Substitutions in a minibinder against a Methylobacterium protein

The target was a protein of unassigned function from Methylobacterium.

Its sequence was: MGRAWCVAGAAAAMVLVGSRACAEDAFEGRYLQNRPCRGDRTDPPSLRVTITPQQITYAGGTCAIKTRRGEGSRLIFGVACRFRSGITMGSDIVFTRQRGGVWHMIQGDGDFEADIYRCPD

The 93-residue minibinder started as: MSEEDLTREEALELAIEKIKEAVEIIEKRPLTPYQEKKLKDAQKYVKILEEIGKVTPESIKIVRKQVFILLGFDFVPNELKQEVHKKLKRLEE

Co-folded model of the target and the binder:
Amino acid sequence: MGRAWCVAGAAAAMVLVGSRACAEDAFEGRYLQNRPCRGDRTDPPSLRVTITPQQITYAGGTCAIKTRRGEGSRLIFGVACRFRSGITMGSDIVFTRQRGGVWHMIQGDGDFEADIYRCPD
Amino acid sequence: MSEEDLTREEALELAIEKIKEAVEIIEKRPLTPYQEKKLKDAQKYVKILEEIGKVTPESIKIVRKQVFILLGFDFVPNELKQEVHKKLKRLEE
């Protein structure tokens, strides 16, 4: 009776503790800034943060991920952002894990800062 | 208009001028509490920029923070945001 530690390679039914830890490896997802995410239409669209393997979208801009480093509770993404205004800005975005599945998100030298709450899948 | 022809000091002076213009636009609108907080931040940063009065790593960082603040106000004209950002790019050269 395995443990679903990580769905390593293929949904192999290796079960358990690793799987729980690896579920937190699914950093990508939808988030809401500065308050818990309900996951429905009551969540303000302007506060949404979306993270995919290729990009981070927030505040009316899309940030292409160019580099990634860090592990566990601290993730660092080198990004190039393009906003609707036509402005482009390069920076690092740093995510620091907090309690309760919240991440603290800082762009640049504090140019943007928010706690982000994961939305239900 | 030639951004490369500006000195960095001229770019800072013009950035402050354009930021003040944007702040005046923001001040004329009814604002949410969050937007009022951001307006207060922008006003504070203008005062700090004027007190520094010259190009330093600190003043460049503050102009960069101002760009992020202005990006949060969709009713501020995009052209004005772009002008501040161009001055920032000149300052960062």
């Amino acid at each position: 009776m395995g443990r679903a530690w990580c769905v390593a390679g293929a949904a192999a039914a290796m079960v358990l503790v690793g799987s729980r830890a690896c579920a937190e490896d699914a950093f990508e997802g939808r988030y809401l800034q500065n308050r818990p995410c309900r996951g429905d239409r009551t969540d303000p669209p302007s506060l949404r943060v979306t993270i995919t393997p290729q990009q981070i979208t927030y505040a009316g801009g899309t940030c292409a991920i160019k580099t990634r480093r860090g592990e566990g509770s601290r993730l660092i993404f080198g990004v190039a952002c393009r906003f609707r205004s036509g402005i482009t800005m390069g920076s690092d975005i740093v995510f620091t894990r907090q309690r309760g599945g919240v991440w603290h998100m800082i762009q640049g030298d504090g140019d943007f800062e928010a706690d982000i709450y994961r939305c239900p899948d | 208009m030639s951004e490369e022809d500006l000195t960095r000091e001229e770019a800072l002076e013009l950035a402050i001028e354009k930021i003040k213009e944007a702040v005046e636009i923001i001040e004329k609108r009814p604002l949410t509490p969050y937007q009022e907080k951001k307006l207060k931040d922008a006003q504070k940063y203008v005062k700090i920029l004027e007190e520094i009065g010259k190009v330093t790593p600190e003043s460049i960082k503050i102009v960069r923070k101002q760009v992020f603040i202005l990006l949060g106000f969709d009713f501020v004209p995009n052209e004005l945001k772009q002008e501040v950002h161009k001055k920032l790019k000149r300052l960062e050269e």

Every structure and every effect on binding described here came from computation, and none was measured.

The first trial changed the binder's glycine 72 to glutamine, asparagine 78 to aspartate and histidine 85 to tyrosine, and the predicted effect was positive. On helix 4, His85 had touched the target's Ile87 and hydrogen-bonded to its Thr88 backbone. Tyr85 gave up that bond but covered both Ile87 and Met89, so the larger ring may have suited this hydrophobic surface. Asp78 stayed against target Ser85, and Gln72, on helix 3, grazed target Ala59. The three shared the credit and were carried forward as the reference, the best design so far.

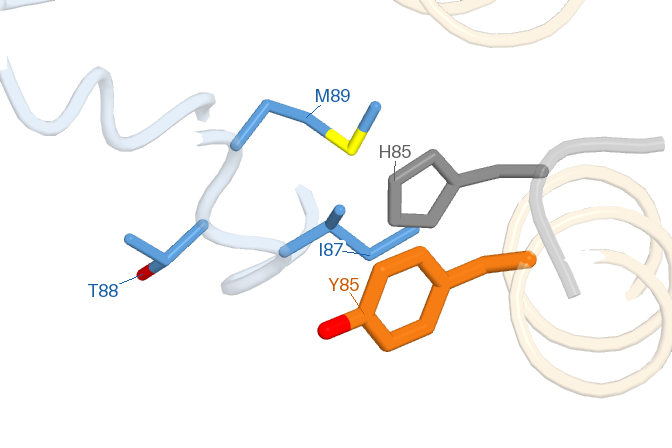
Histidine 85 to tyrosine beside target Ile87, Thr88 and Met89, with the old side chain gray, the new one orange and target residues blue. These views use one predicted model apiece and draw its polar contacts as dashes; a bond that most other predictions lack is treated as absent in the text.

Trial 2 changed arginine 64 to isoleucine, lysine 65 to arginine and aspartate 78 to serine. This was predicted to be very damaging, and the binder could not be placed reliably. In the reference, Arg64 on helix 3 had lain against the target's Met89, hydrogen-bonded to its Gly90 backbone and formed a salt bridge with its Asp109, while Lys65 paired with its Asp111. Isoleucine cannot make those polar bonds, though any of the substitutions could have contributed.

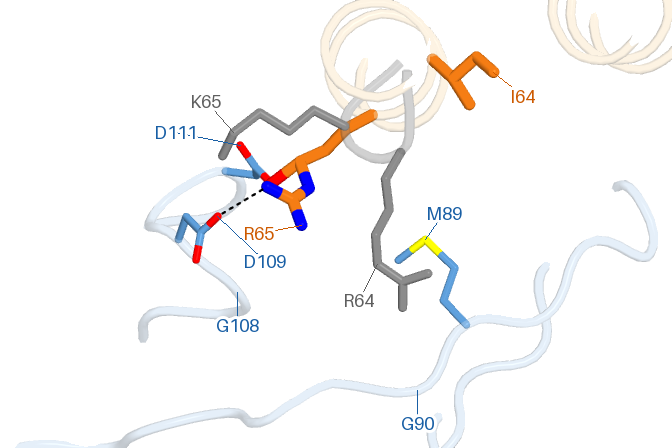
Lysine 65 to arginine and arginine 64 to isoleucine, with target Met89, Gly90, Asp109 and Asp111.

With leucine 71 to isoleucine and aspartate 78 to asparagine, trial 3 was expected to give a weaker binder. Leu71, on helix 3, had spanned target Phe83 and Ile87, whereas Ile71 reached only Phe83. The binder's Arg64 also lost its backbone bond, and Lys65 its salt bridge. Asn78 still met target Ser85, so isoleucine's different branching was a plausible cause, although the lost charge at 78 could not be excluded.

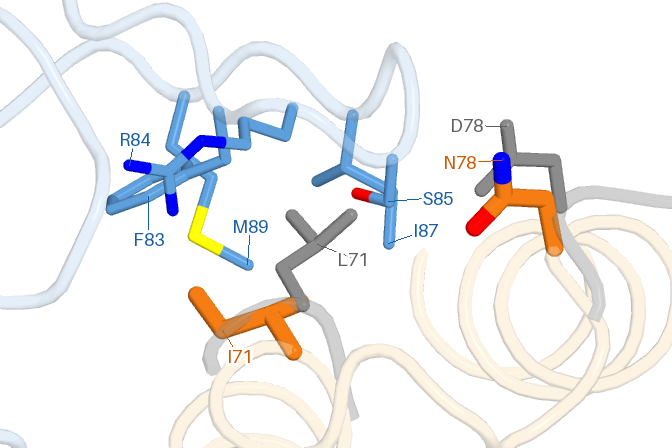
Leucine 71 to isoleucine and aspartate 78 to asparagine, with target Phe83, Ser85 and Ile87.

Trial 4 combined phenylalanine 68 to leucine, lysine 81 to leucine and tyrosine 85 to threonine, and was inferior by the score. Phe68, on helix 3, had stretched from the target's Phe83 and Met89 to its Gln107, Asp109 and Gly110. In a shifted pose, Leu68 kept Phe83 and Met89 but otherwise met only target Asp111. Leu81 and Thr85 engaged target Ser85, and position 85 left Met89. Removing both aromatic rings may have left the hydrophobic surface less well covered.

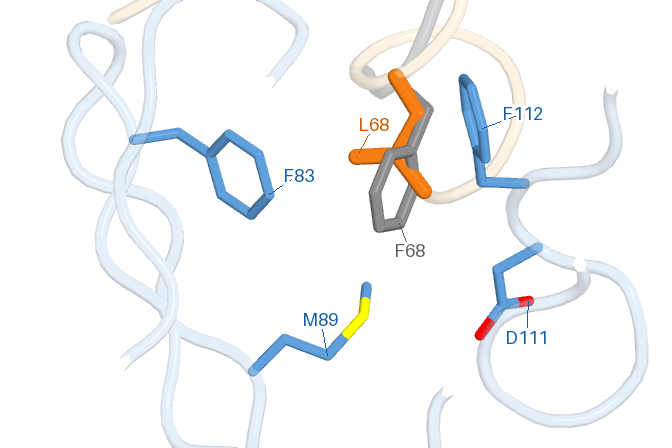
Phenylalanine 68 to leucine near target Phe83, Met89 and Asp111, with the old binder laid onto the new pose.

In trial 5 came glutamine 72 to tryptophan, aspartate 74 to glutamate and aspartate 78 to leucine. The predicted effect was strongly negative, and no trustworthy complex emerged. The binder's loop residue Asp74 had formed a salt bridge with target Arg84, and Asp78 had rested on target Ser85. A longer acid might have disturbed that pairing, or tryptophan might have crowded the space by target Ala59, but neither idea could be checked.

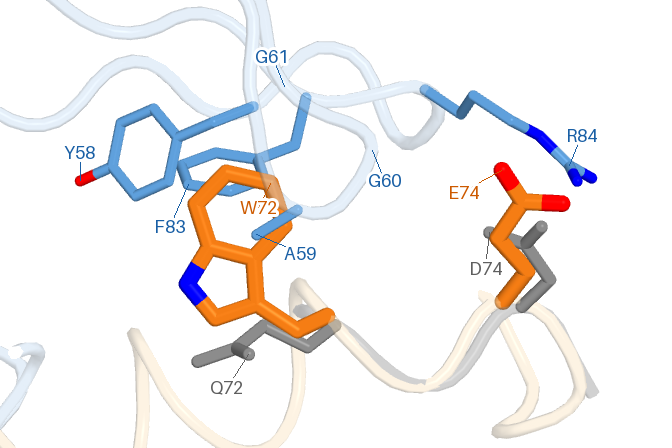
Glutamine 72 to tryptophan and aspartate 74 to glutamate near target Ala59, Phe83 and Arg84, with the variant laid onto the earlier pose.

Trial 6 took arginine 64 to methionine, glutamine 72 to aspartate and tyrosine 85 to tryptophan, and a much weaker binder was expected. Its placement was too uncertain to reveal new contacts. Methionine could not have reproduced the salt bridge to target Asp109, and tryptophan needed more room over target Ile87 and Met89, while position 72 acquired a charge. Their separate effects remained unknown.

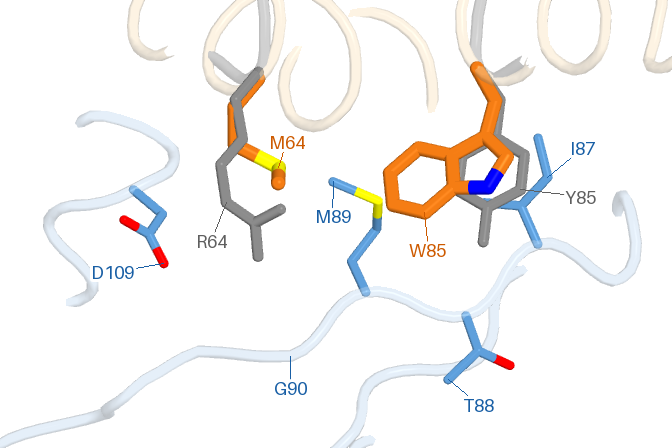
Tyrosine 85 to tryptophan and arginine 64 to methionine near target Ile87, Met89 and Asp109, with the variant laid onto the earlier pose.

Phenylalanine 68 to methionine and leucine 88 to tryptophan, in trial 7, were predicted to be tolerated, leaving the reference unchanged. Met68 touched target Met89 and Asp111, a smaller footprint than the ring's. On helix 4, Trp88 leaned on Met89, which leucine had only brushed, while the binder's Tyr85 lost it. The gain at 88 may have offset the losses.

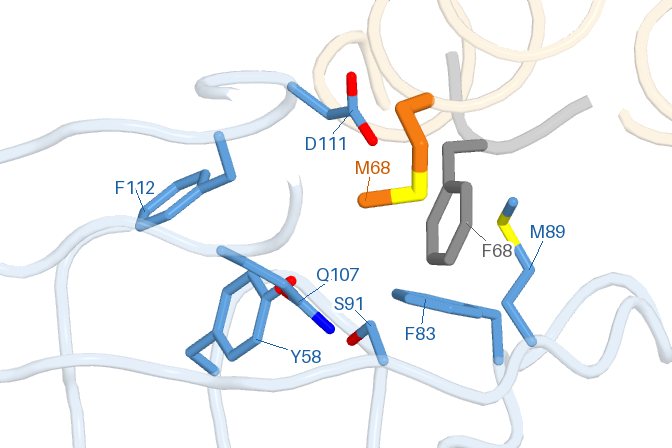
Phenylalanine 68 to methionine among target Phe83, Met89, Gln107 and Asp111.

Trial 8 changed glutamine 43 to glutamate and glutamine 82 to leucine, which was predicted to be advantageous. Position 43, on helix 2, had no lasting target contact either way. On helix 4, Leu82 gave up a hydrogen bond to the target's Ser85 backbone and only skimmed its Ile87, so the local contacts did not explain the gain. The effect may have been indirect, since binder Tyr34 now met target Ala59, and binder Phe68 reached target Cys81 and Ser91. Both substitutions entered the new reference.

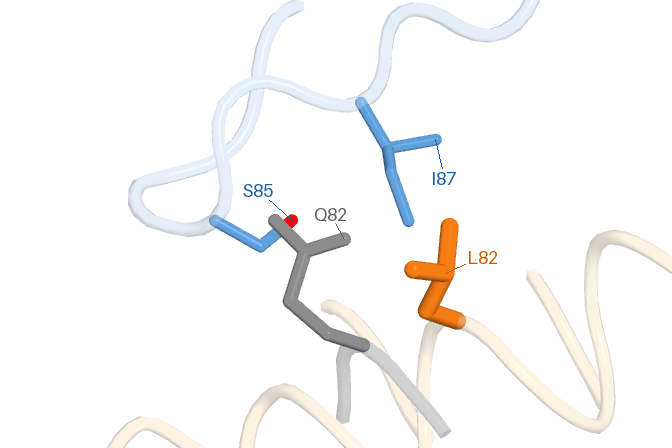
Glutamine 82 to leucine beside target Ser85 and Ile87.

Trial 9, leucine 14 to glutamate with lysine 38 to tyrosine, was far inferior by the score. Lys38, on helix 2, had hydrogen-bonded to the backbone of target Gly110 and Asp111, whereas Tyr38 merely grazed target Phe112. The binder moved, and its Tyr45 lost a hydrogen bond to Asp111. Position 14, on helix 1, stayed out of the interface, but a charge there might have unsettled the binder's fold.

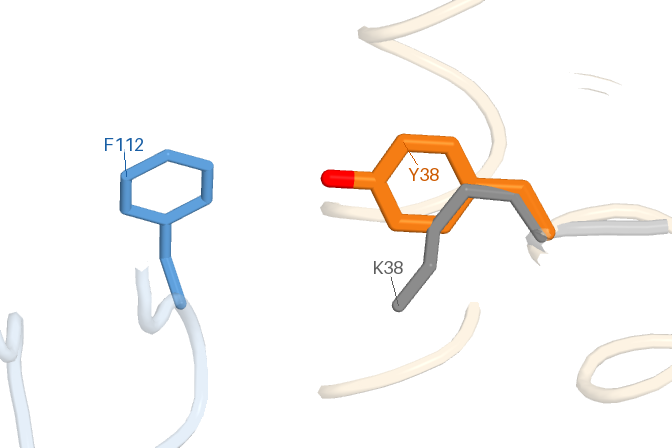
Lysine 38 to tyrosine near target Phe112, with the old binder laid onto the new pose.

For trial 10, the substitutions were threonine 32 to asparagine, tyrosine 34 to glutamate and isoleucine 52 to lysine, with a large negative predicted effect. On helix 2, Tyr34 had lain over target Ala59 and Gly60, small residues that can let a ring approach closely. Glu34 instead met target Asn34 and Leu47 in an altered pose, and binder Lys38 lost its backbone bonds. The loop residue Asn32 brushed target Pro44 and Ser46, while Lys52 made no stable contact.

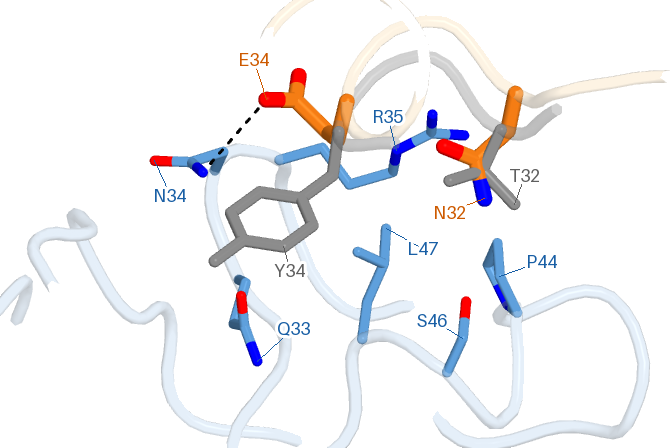
Tyrosine 34 to glutamate and threonine 32 to asparagine near target Asn34, Pro44, Ser46 and Leu47, with the old binder laid onto the new pose.

Trial 11 paired valine 23 to isoleucine with threonine 32 to asparagine and was predicted to be highly damaging. Neither original residue had held the target, and of the new ones only Asn32 touched it, faintly, at Ser46. Yet the binder shifted, separating its Tyr34 from target Ala59 and breaking its Tyr45 bond to target Asp111. This suggested an indirect effect on how helix 2 was presented.

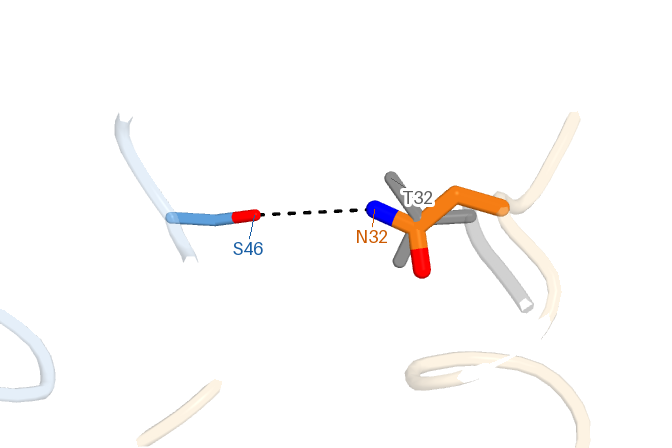
Threonine 32 to asparagine near target Ser46, with the old binder laid onto the new pose.

Threonine 7 to serine, threonine 32 to asparagine and tyrosine 34 to glutamate made up trial 12, expected to be a far weaker binder. Ser7, in a loop, stayed clear of the target. Glu34 left the target's Ala59 and Gly60 for its Leu47, and Asn32 skimmed its Pro44. The displaced binder gained a salt bridge from Arg64 to target Asp111, which apparently did not make up for losses that included the Lys38 backbone bonds.

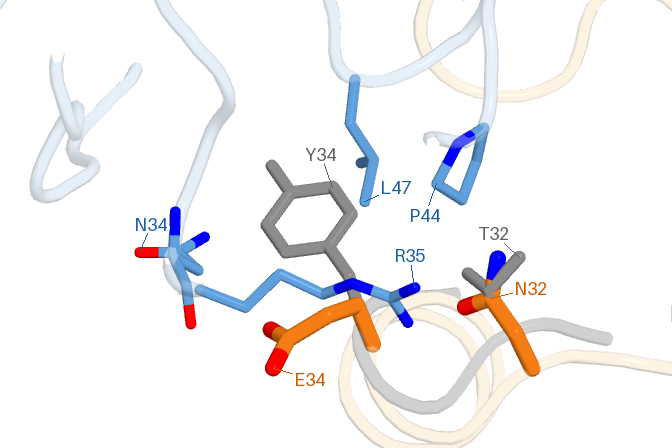
Tyrosine 34 to glutamate and threonine 32 to asparagine near target Pro44 and Leu47, with the old binder laid onto the new pose.

Trial 13 joined threonine 32 to asparagine with lysine 38 to tyrosine. By the score, it was greatly inferior. Asn32 made no steady contact, and Tyr38 hydrogen-bonded to target Gln33 in place of the Gly110 and Asp111 backbone. As the pose changed, binder Tyr45 again lost its bond. Lysine's flexible, charged tip probably suited that backbone better than a rigid phenol, though the substitution was not tested alone.

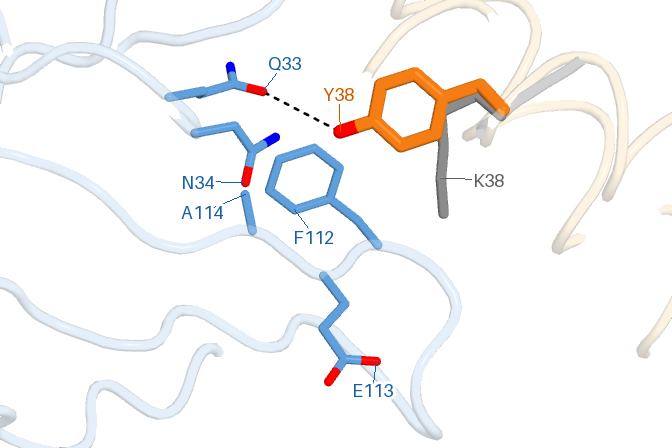
Lysine 38 to tyrosine near target Gln33, Asn34 and Phe112, with the old binder laid onto the new pose.

In trial 14, isoleucine 25 to lysine accompanied threonine 32 to asparagine, and the predicted effect was sharply negative. Neither position engaged the target before or after, so direct contacts offered no explanation. The binder nevertheless moved, losing the Tyr34 contact with target Ala59 and the Tyr45 bond to target Asp111. Every variant carrying Asn32 had shifted and fared much worse, which cast suspicion on that loop substitution without isolating it.

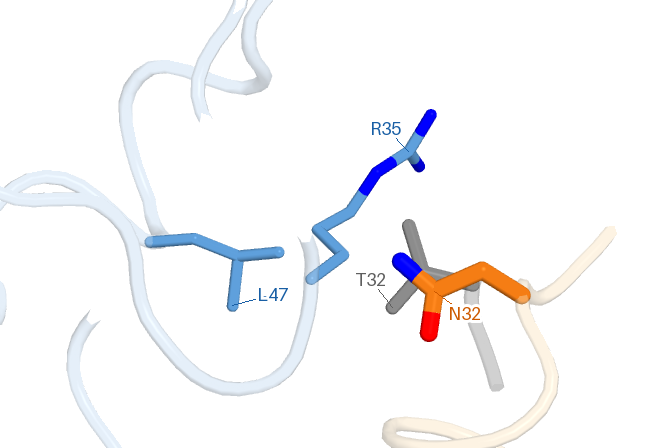
Threonine 32 to asparagine with target Arg35 and Leu47, the old binder laid onto the new pose.

Trial 15 introduced aspartate 41 to histidine, arginine 64 to tryptophan and valine 67 to isoleucine. The predicted effect was neutral, and the reference stood. His41, on helix 2, removed a negative charge that had sat close to target Asp111. In a shifted pose, Trp64 kept target Met89 without arginine's polar bonds, Ile67 met target Ile87 instead of Met89, and binder Lys38 paired with target Glu113. Reduced repulsion and the new salt bridge may have balanced the losses.

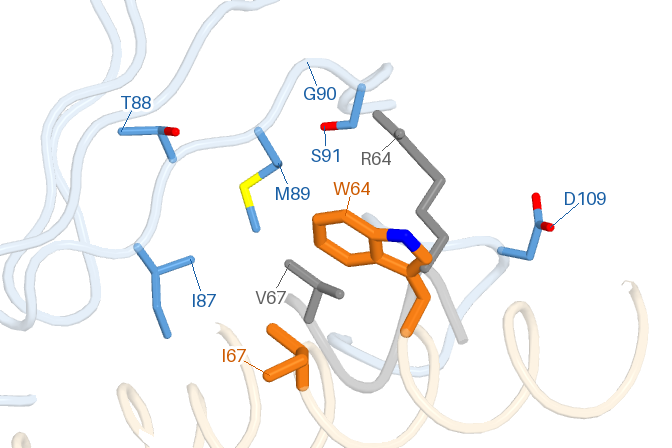
Arginine 64 to tryptophan and valine 67 to isoleucine, with target Ile87, Met89, Gly90 and Asp109.

Tyrosine 34 to tryptophan and phenylalanine 68 to leucine, in trial 16, were predicted to be severely damaging. Trp34 met the target's Asn34 instead of its Ala59 and Gly60. Leu68 left the patch around target Cys81, Phe83 and Met89 for Gln107 and Phe112, and the repositioned binder lost its Arg64 salt bridge. Both Leu68 variants had fallen behind, perhaps because leucine lacks the reach of phenylalanine or methionine.

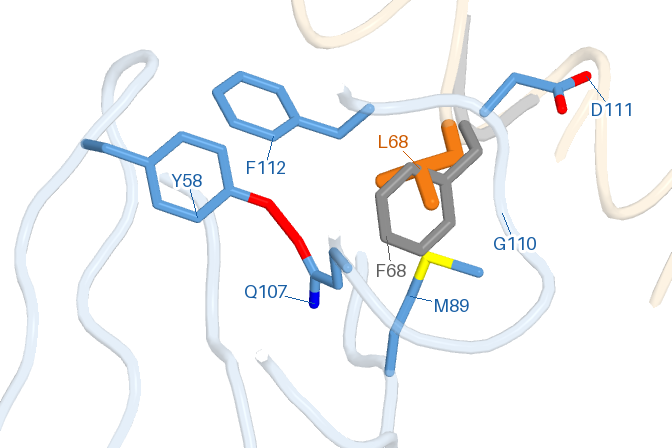
Phenylalanine 68 to leucine near target Met89, Gln107 and Phe112, with the old binder laid onto the new pose.

Trial 17 changed valine 67 to alanine, glutamine 72 to isoleucine and leucine 82 to phenylalanine, giving what was expected to be a much weaker binder. Ala67, on helix 3, no longer reached target Met89, and Ile72 exchanged target Gly60 and Phe83 for Ala59 as the binder moved. Phe82 settled against target Ile87, but that added contact seemingly could not repay the losses along helices 2 and 3.

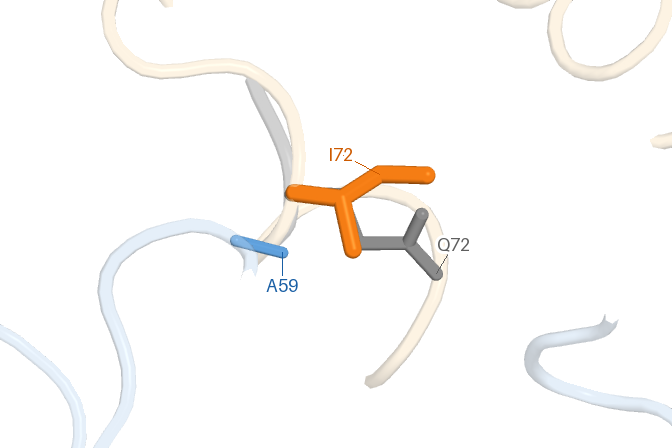
Glutamine 72 to isoleucine near target Ala59, with the old binder laid onto the new pose.

Trial 18 brought tyrosine 34 to lysine, leucine 71 to glutamine and glutamine 72 to valine, and was far inferior by the score. Leu71 had nestled among target Phe83, Ile87 and Met89. Gln71 retained only Phe83 of these and hydrogen-bonded to target Ser85, probably a poor exchange on so nonpolar a surface. Lys34 only brushed target Asn34 and Val72 lost steady contact, so the blame could not be assigned to one position.

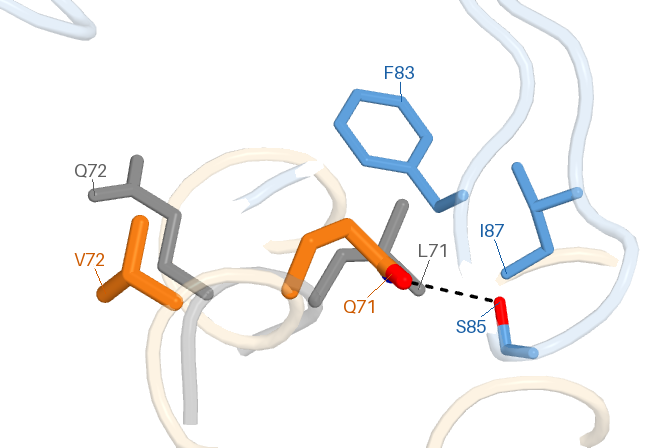
Leucine 71 to glutamine and glutamine 72 to valine, with target Phe83, Ser85 and Ile87.

In trial 19, tyrosine 45 to alanine and valine 67 to isoleucine had a strongly negative predicted effect. Alanine could not hydrogen-bond to target Asp111, and Ile67 only skimmed target Ile87 and Met89. The binder shifted and lost the salt bridge from its Arg64 to target Asp109. Because Ile67 had been tolerated in trial 15, albeit with different partners, losing Tyr45 seemed the likelier cause.

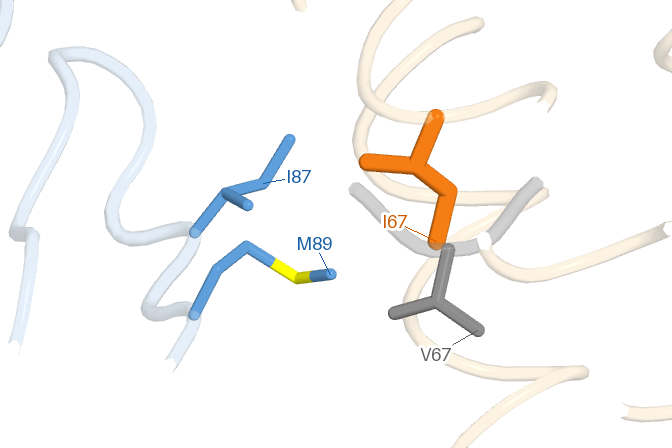
Valine 67 to isoleucine beside target Ile87 and Met89.

The best design overall was the reference from trial 8, carrying Glu43, Gln72, Asp78, Leu82 and Tyr85. It was expected to be a far stronger binder than the starting design, and its interface was modelled with confidence.

Its sequence was: MSEEDLTREEALELAIEKIKEAVEIIEKRPLTPYQEKKLKDAEKYVKILEEIGKVTPESIKIVRKQVFILLQFDFVPDELKLEVYKKLKRLEE

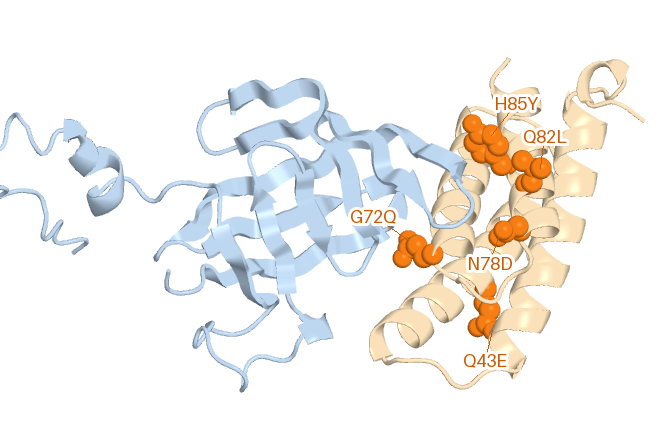
The whole final complex, with the target pale blue, the binder pale orange and side chains that differ from the start as orange spheres.

The predictions favored a binder that covered the target's hydrophobic Phe83, Ile87 and Met89 with valine at 67, phenylalanine at 68, leucine at 71 and tyrosine at 85. Methionine at 68 was tolerated alongside tryptophan at 88. Around this core, the favored design placed its Tyr34 over target Ala59 and Gly60, its Gln72 against target Gly60 and Phe83, and its Asp74 and Asp78 at target Arg84 and Ser85.

Along the target's acidic stretch from Gly108 to Asp111, the predictions favored hydrogen-bond donors and positive charges, supplied by the binder's Lys38, Tyr45, Arg64 and Lys65, although tryptophan could replace Arg64 in one combination. They disfavored designs with leucine at 68, isoleucine or glutamine at 71, hydrophobic residues at 72, alanine at 45 or 67, or the tested replacements for Tyr34 and Lys38. They also disfavored designs with asparagine in place of Thr32, even though that threonine made no steady contact with the target. All of these preferences were inferred from substitutions made in groups.